# Reading a series of minibinder variants against a MobA-like protein

The target is a MobA-like NTP transferase domain-containing protein from Actinomycetes.

Target sequence: MDAVGSRELVGLVLAAGAGRRAGGPKALRRDAEGVPWVERAVRRLDAAGCGRVLVVLGAGAERARDLVPATATVLVAAAWQAGLSASLRAGLVAAEGVASLITLVDLPDEPPSVGARLLAQAPPEPGVLARAVFDGRPGHPVLVGSDYWPTLLASVHGDSGARDLLLAEGVRGIECGDLWSGVDRDGPR

Starting binder sequence: MIKFPDETLEDIRIRYYDGSRGAGPAYAVIYKLRLKKTGAVKRFMILGLPTKEEAEAKLAEVREQYR

Predicted starting complex, target first:
Amino acid sequence: MDAVGSRELVGLVLAAGAGRRAGGPKALRRDAEGVPWVERAVRRLDAAGCGRVLVVLGAGAERARDLVPATATVLVAAAWQAGLSASLRAGLVAAEGVASLITLVDLPDEPPSVGARLLAQAPPEPGVLARAVFDGRPGHPVLVGSDYWPTLLASVHGDSGARDLLLAEGVRGIECGDLWSGVDRDGPR
Amino acid sequence: MIKFPDETLEDIRIRYYDGSRGAGPAYAVIYKLRLKKTGAVKRFMILGLPTKEEAEAKLAEVREQYR
């Protein structure tokens, strides 16, 4: 029963990075309590209100797939070595919804309230474009309506991500500094 | 010989994405793995394969991993 999949808000976890200077593939990382970062990211998007969550793997995918909760779909980006852009492309091809709430795997301490605020203030629809901001600093998650997916995919290259496009298209910054500091968890880089 | 018997490969297929959302045309290999102990199903996609030939090769590779 997935008749509403094409009209869904789809959560997207980008977890394909090799993380060589930070101790290996990001998708294999665990917090201090031993909980996989990918598991926390999936749960974070579920709790924020995403009806379906996709996890994009690359480096370490054969091992990391076992860390992804069964409620999420595992996507392996065949061209992940080309950088973040290849991972984003794989995720958005598979999303097929009206909007995607996009997060990174290396934010294990981000509370689900950040994503929930975005969804409350910028309800998902094909034209939505919003992102979390922490004391003025742009961060994740980013909420991107499907109307923007072609333009976003045409503009990303290598590891550059979507920053310049989002600024040029007038992304709505939603302040979340009261919910979380925006600071990544400690670890090698 | 030695097997990794905890999962069963199911429903493996190739899907073509025509690029209608700006992602460009690409092939995917789509499949499920069923955990034998619990019956739980995990869904998998290998995305970004540029040609049908590459997708067929990847599909064969996945099948070999679970023979």

Every structure and effect on binding described here comes from computation, not experiment.

Variant 1. p.Gly24Pro yields a binder predicted to grip the target more firmly than the starting design. Either loop residue only grazes target Arg89, but nearby, binder Ala23 now meets target Leu153 and binder Arg21 hydrogen-bonds to the backbone of target Leu92. Proline restricts backbone motion, so it may help by positioning its neighbours. This variant becomes the running best.

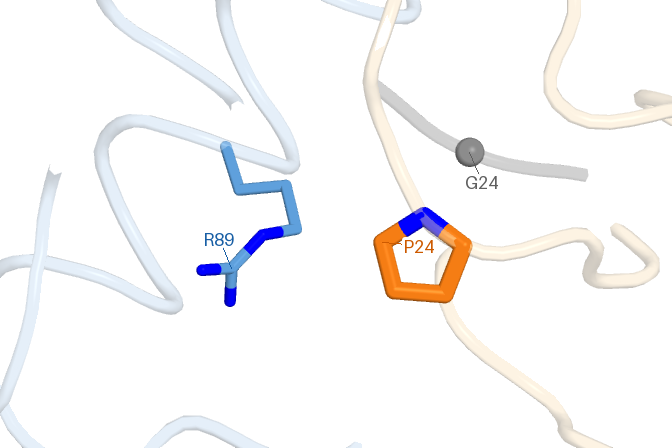
p.Gly24Pro beside target Arg89, with the old side chain in gray, the new one in orange and target residues in blue. The close-ups each come from a single predicted structure, whose polar contacts are dashed; the discussion ignores those that don't recur across predictions.

Variant 2. In the presence of p.Arg21Asn/p.Phe44Met, predicted binding appears enhanced. Binder position 21 trades hydrogen bonds to the backbone of target Leu92 and Ala95 for contact with Leu153, and binder Gly22 gains a backbone hydrogen bond with target Ala154. On the binder's fourth strand, Met44 covers target Arg65 and Val74 as phenylalanine did. The loop may be better seated, though neither replacement can be credited alone. Both are carried forward.

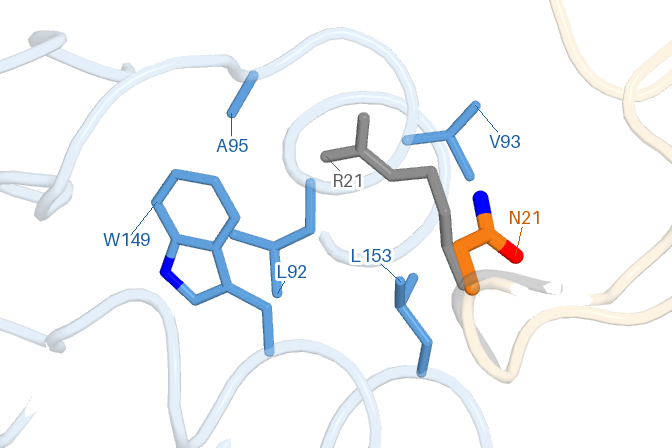
p.Arg21Asn with target Leu92, Ala95 and Leu153.

Variant 3. Benchmarked against the running best, p.Asn21Trp/p.Leu47Trp ranks lower for predicted binding. Binder Trp21 spreads over target Trp149, Pro150 and Leu153, but its loop loses the hydrogen bond to target Ala154. On the fourth strand, binder Trp47 gives up target Leu75 and reaches Arg89 and Val93. The large rings plausibly add surface at the expense of fit, and neither is kept.

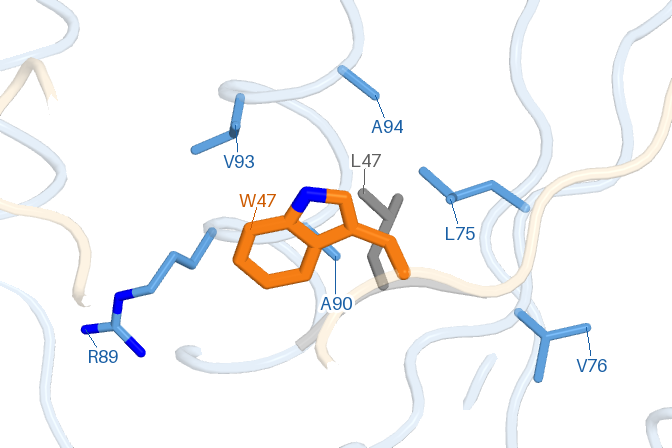
p.Leu47Trp among target Leu75, Arg89, Ala90 and Val93.

Variant 4. p.Leu47Phe/p.Gly48Gln is predicted to weaken binding greatly. Binder Phe47 keeps its backbone hydrogen bonds but, like tryptophan, leaves target Leu75 for Val93. Binder Gln48 only skims the target, and binder Pro24 loses its contact with target Arg89. Leucine may fit this hydrophobic patch better than a ring does, although the loss of glycine could also matter. The pair is dropped.

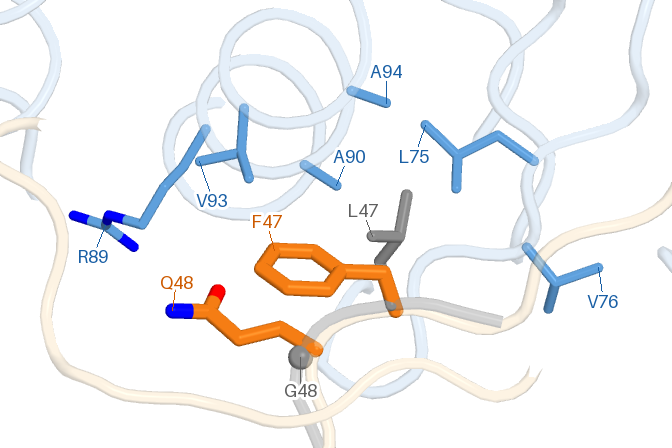
p.Leu47Phe/p.Gly48Gln with target Leu75, Arg89, Ala90 and Val93.

Variant 5. Introduce p.Leu49Gly and you get a steep decline in predicted binding. Binder Leu49, further along the fourth strand, rests on target Ala78, whereas glycine makes no lasting contact. The binder loop also rearranges, losing its hydrogen bond to target Ala154. Because this replacement comes alone, the loss traces to position 49, where leucine probably anchors the end of the strand. Leucine stays.

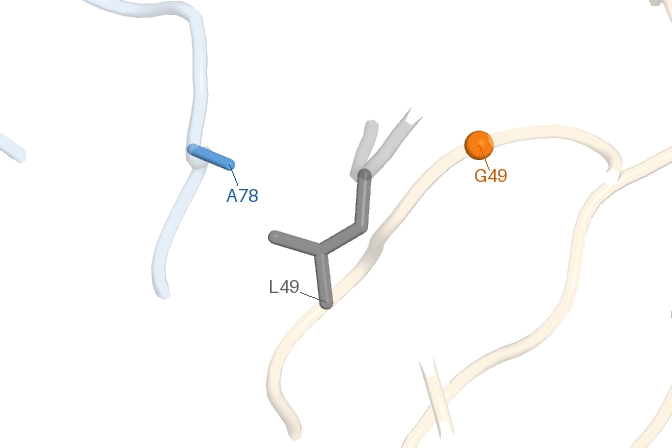
p.Leu49Gly beside target Ala78.

Variant 6. With p.Asn21Phe/p.Met44Val, the modelled complex seems more loosely bound. Binder Phe21 merely brushes target Leu153, against which asparagine sat, and the hydrogen bond to target Ala154 disappears. The shorter binder Val44 retains target Val74 but no longer reaches Arg65. Both aromatic residues at position 21 thus accompany the same loop disruption, though valine may share the blame. Neither replacement is kept.

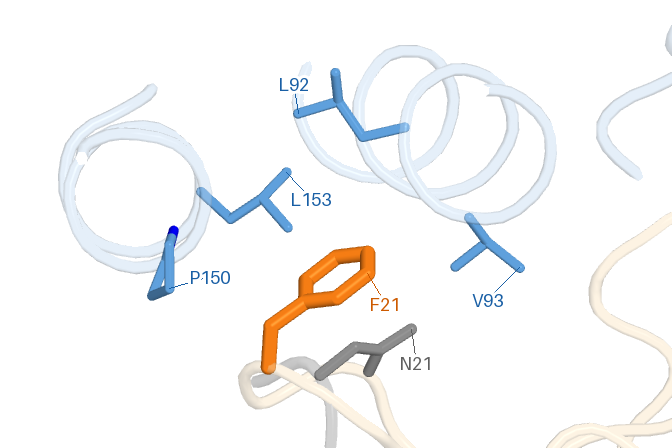
p.Asn21Phe near target Val93, Pro150 and Leu153.

Variant 7. p.Phe4Met/p.Ala23Gly yields a binder expected to grip far less firmly than the running best. In the binder's N-terminal loop, Phe4 lies against target Arg65, while methionine finds no stable partner. Binder Ile2 and Gln65 also let go of target Glu62. In the other loop, glycine removes the methyl group that meets target Arg89 and Leu153. Either loss could account for the result, and both replacements are dropped.

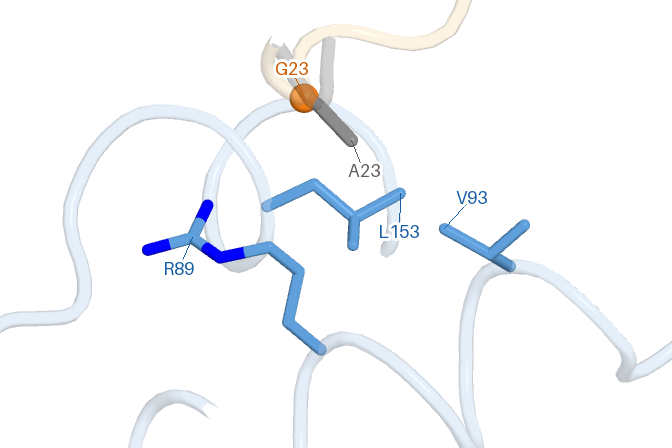
p.Ala23Gly with target Arg89, Val93 and Leu153.

Variant 8. In the presence of p.Lys42Ile/p.Arg43Phe, computed binding appears sharply diminished. On the fourth strand, binder Lys42 donates hydrogen bonds to the backbone of target Arg65 and Val68, which isoleucine's side chain cannot do, and its packing also fades. Binder Phe43 preserves arginine's contacts with target Thr73 and Val74. Position 42 is therefore the likelier cause, though it is not isolated. The running best stands.

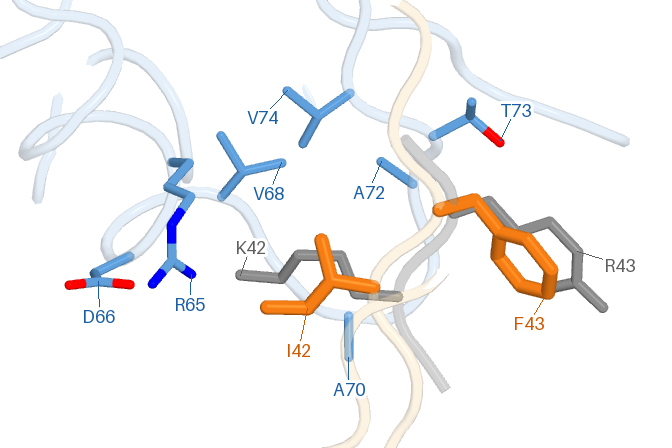
p.Lys42Ile/p.Arg43Phe with target Arg65, Val68, Thr73 and Val74.

Variant 9. Benchmarked against the running best, p.Phe4Arg/p.Leu33Ala ranks higher for predicted binding. Binder Arg4 still lies along target Arg65 and adds salt bridges to target Glu62 and Asp66, plus a hydrogen bond to the Glu62 backbone. The two acids plausibly outweigh the nearby like charge. On the binder's third strand, position 33 scarcely contacts the target before or after, although it may contribute indirectly. Both replacements are carried forward.

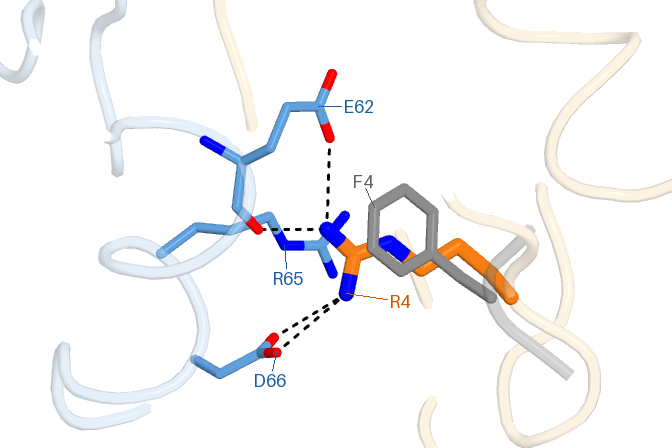
p.Phe4Arg with target Glu62, Arg65 and Asp66.

Variant 10. p.Tyr17Phe/p.Lys42Arg leaves predicted binding essentially unchanged. On the binder's second strand, either ring at position 17 rests on target Val93, suggesting that the hydroxyl is dispensable. Binder Arg42 keeps lysine's hydrogen bonds to the backbone of target Arg65 and Val68, so another long, positive donor seems acceptable. The running best is retained.

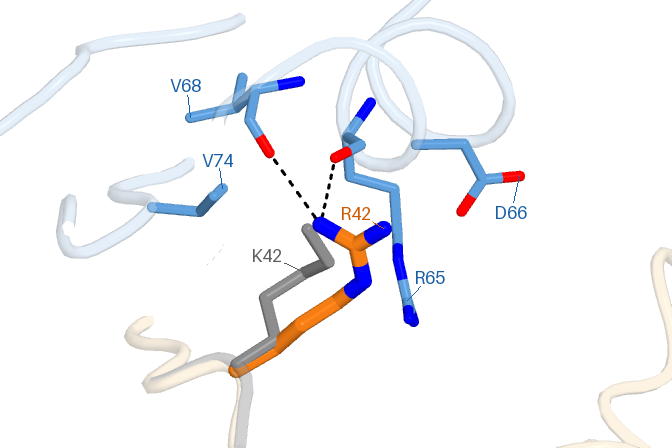
p.Lys42Arg with target Arg65, Asp66, Val68 and Val74.

Variant 11. Introduce p.Gln65Met and you get no real shift in computed binding. Gln65, on the binder's helix, hydrogen-bonds to target Glu62, while methionine has no persistent contact. That bond appears to be worth little, as is common where water can take a partner's place. The replacement is not adopted.

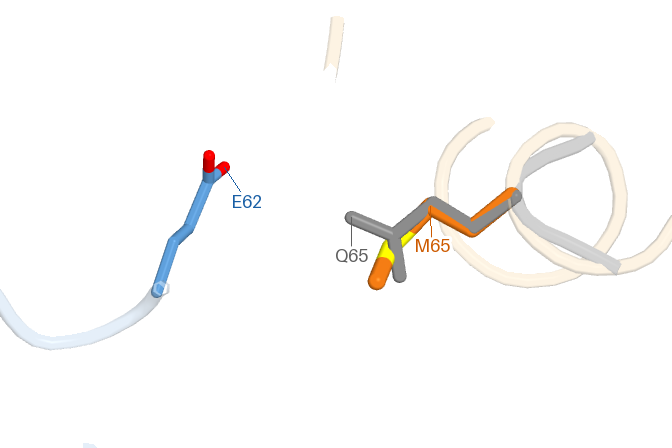
p.Gln65Met near target Glu62.

Variant 12. With p.Glu7Asp/p.Ala23Ser, the modelled complex seems about as tightly bound. On the binder's first strand, the shorter Asp7 loses a salt bridge to target Arg65 but also escapes the like charge of target Asp66, and these effects may cancel. Binder Ser23, still small, keeps alanine's contacts with target Arg89 and Leu153. Neither is carried forward.

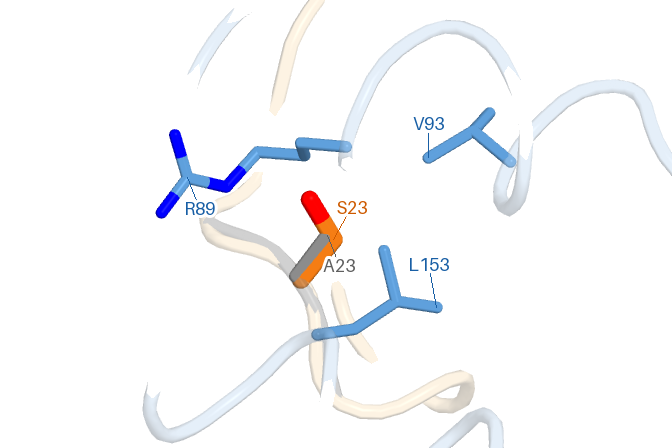
p.Ala23Ser with target Arg89, Val93 and Leu153.

Variant 13. p.Arg4Glu/p.Ala23Leu yields a binder predicted to grip less firmly than the running best. Reversing the charge at binder position 4 removes the salt bridges to target Glu62 and Asp66. Binder Leu23 reaches a broad hydrophobic patch including target Leu92, Val93 and Trp149, yet its loop loses the hydrogen bond to target Ala154. Charge mismatch and loop displacement may both contribute, and the pair is dropped.

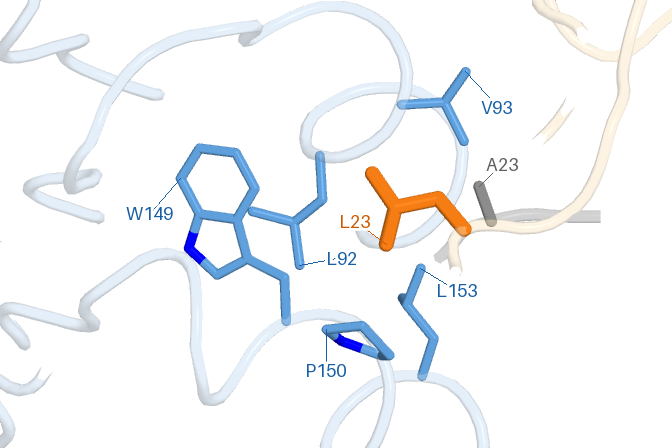
p.Ala23Leu with target Leu92, Val93, Trp149 and Leu153, the old binder laid onto the new pose.

Variant 14. In the presence of p.Asn21Arg/p.Met44Ile, predicted binding appears largely unaffected. Binder Arg21 exchanges contact with target Leu153 for hydrogen bonds to the backbone of target Leu92, Val93 and Ala95. Binder Ile44, like methionine, spans target Arg65 and Val74. Since arginine returns with no net cost, be wary of crediting asparagine alone for variant 2. The running best stands.

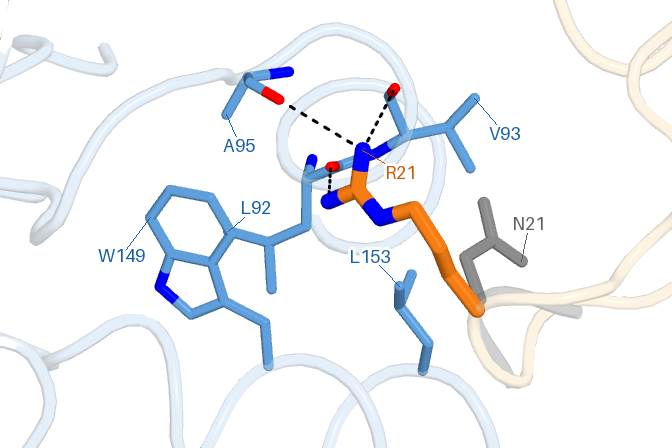
p.Asn21Arg with target Leu92, Val93, Ala95 and Leu153.

Variant 15. Benchmarked against the running best, p.Met45Gln/p.Pro50Ala ranks about equally for predicted binding. Binder Gln45 loses methionine's contact with target Ala94 but keeps target Leu75 and the backbone hydrogen bonds to Val74 and Val76. Binder loop position 50 has no lasting contact either way. Strand pairing may matter more at position 45 than the exact side chain. Neither replacement is adopted.

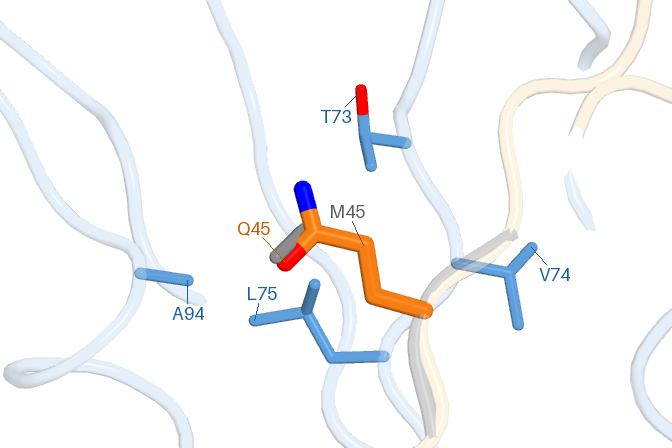
p.Met45Gln with target Val74, Leu75 and Ala94.

Variant 16. p.Leu35Asp/p.Met44Ile leaves computed binding about where it was. Position 35, on the binder's third strand, does not engage the target as either residue. Binder Ile44 again preserves contact with both target Arg65 and Val74, a reach that valine lacked and that may explain why isoleucine is tolerated. The running best is retained.

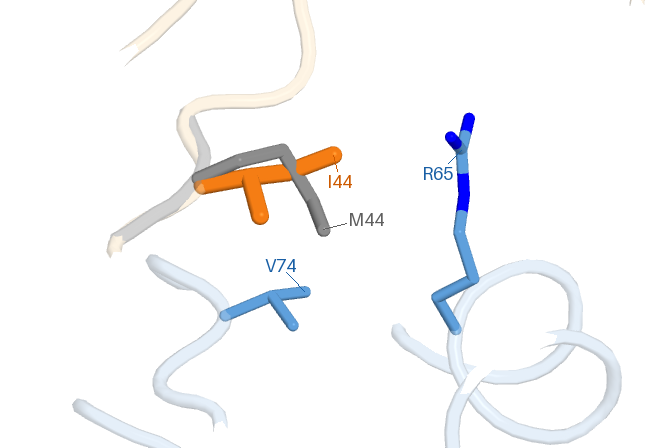
p.Met44Ile with target Arg65 and Val74.

Variant 17. Introduce p.Ala23Val/p.Lys42Trp and you get a large decline in predicted binding. Binder Val23 shifts from target Arg89 to Val93, and the loop's hydrogen bond to target Ala154 is lost. Binder Trp42 still bonds to the backbone of target Arg65 but loses Val68 and Val74, while binder Arg4 loses its salt bridge to target Glu62. Added bulk may disturb both sites, and neither replacement is kept.

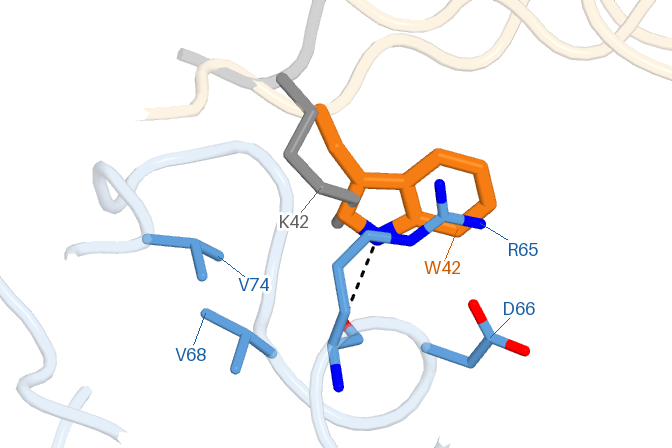
p.Lys42Trp with target Arg65, Asp66, Val68 and Val74.

The best design overall is variant 9, which carries p.Phe4Arg/p.Arg21Asn/p.Gly24Pro/p.Leu33Ala/p.Phe44Met. It ranks far above the start for predicted binding, and its interface is modelled with confidence.

Final binder sequence: MIKRPDETLEDIRIRYYDGSNGAPPAYAVIYKARLKKTGAVKRMMILGLPTKEEAEAKLAEVREQYR

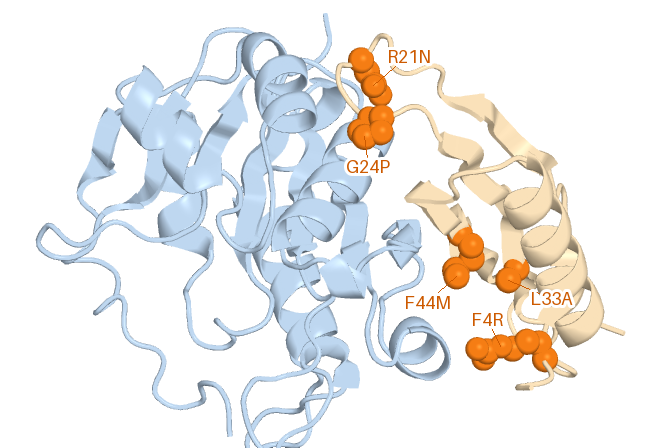
The whole final complex, with the target in pale blue, the binder in pale orange and side chains that differ from the start as orange spheres.

For this target, the predictions favor a binder whose fourth strand pairs, through the backbone of positions 43, 45 and 47, with target Val74, Val76 and Ala78. Along that strand, they favor lysine or arginine at 42 to bond with the target backbone, methionine or isoleucine at 44 to span target Arg65 and Val74, and leucines at 47 and 49 against target Leu75 and Ala78.

On one flank, they favor binder Arg4 facing target Glu62 and Asp66. On the other, they favor a binder loop close to target Leu153 and Ala154, with asparagine or arginine at 21, alanine or serine at 23, and proline at 24.

The clearest thing to avoid in the binder is glycine at 49. The other cautions come from paired replacements and are less certain: methionine or glutamate at 4, aromatic rings at 21 or 47, glycine, valine or leucine at 23, isoleucine or tryptophan at 42, and valine at 44. In these models, extra hydrophobic contact tends not to pay when it comes with the loss of hydrogen bonds to the target backbone.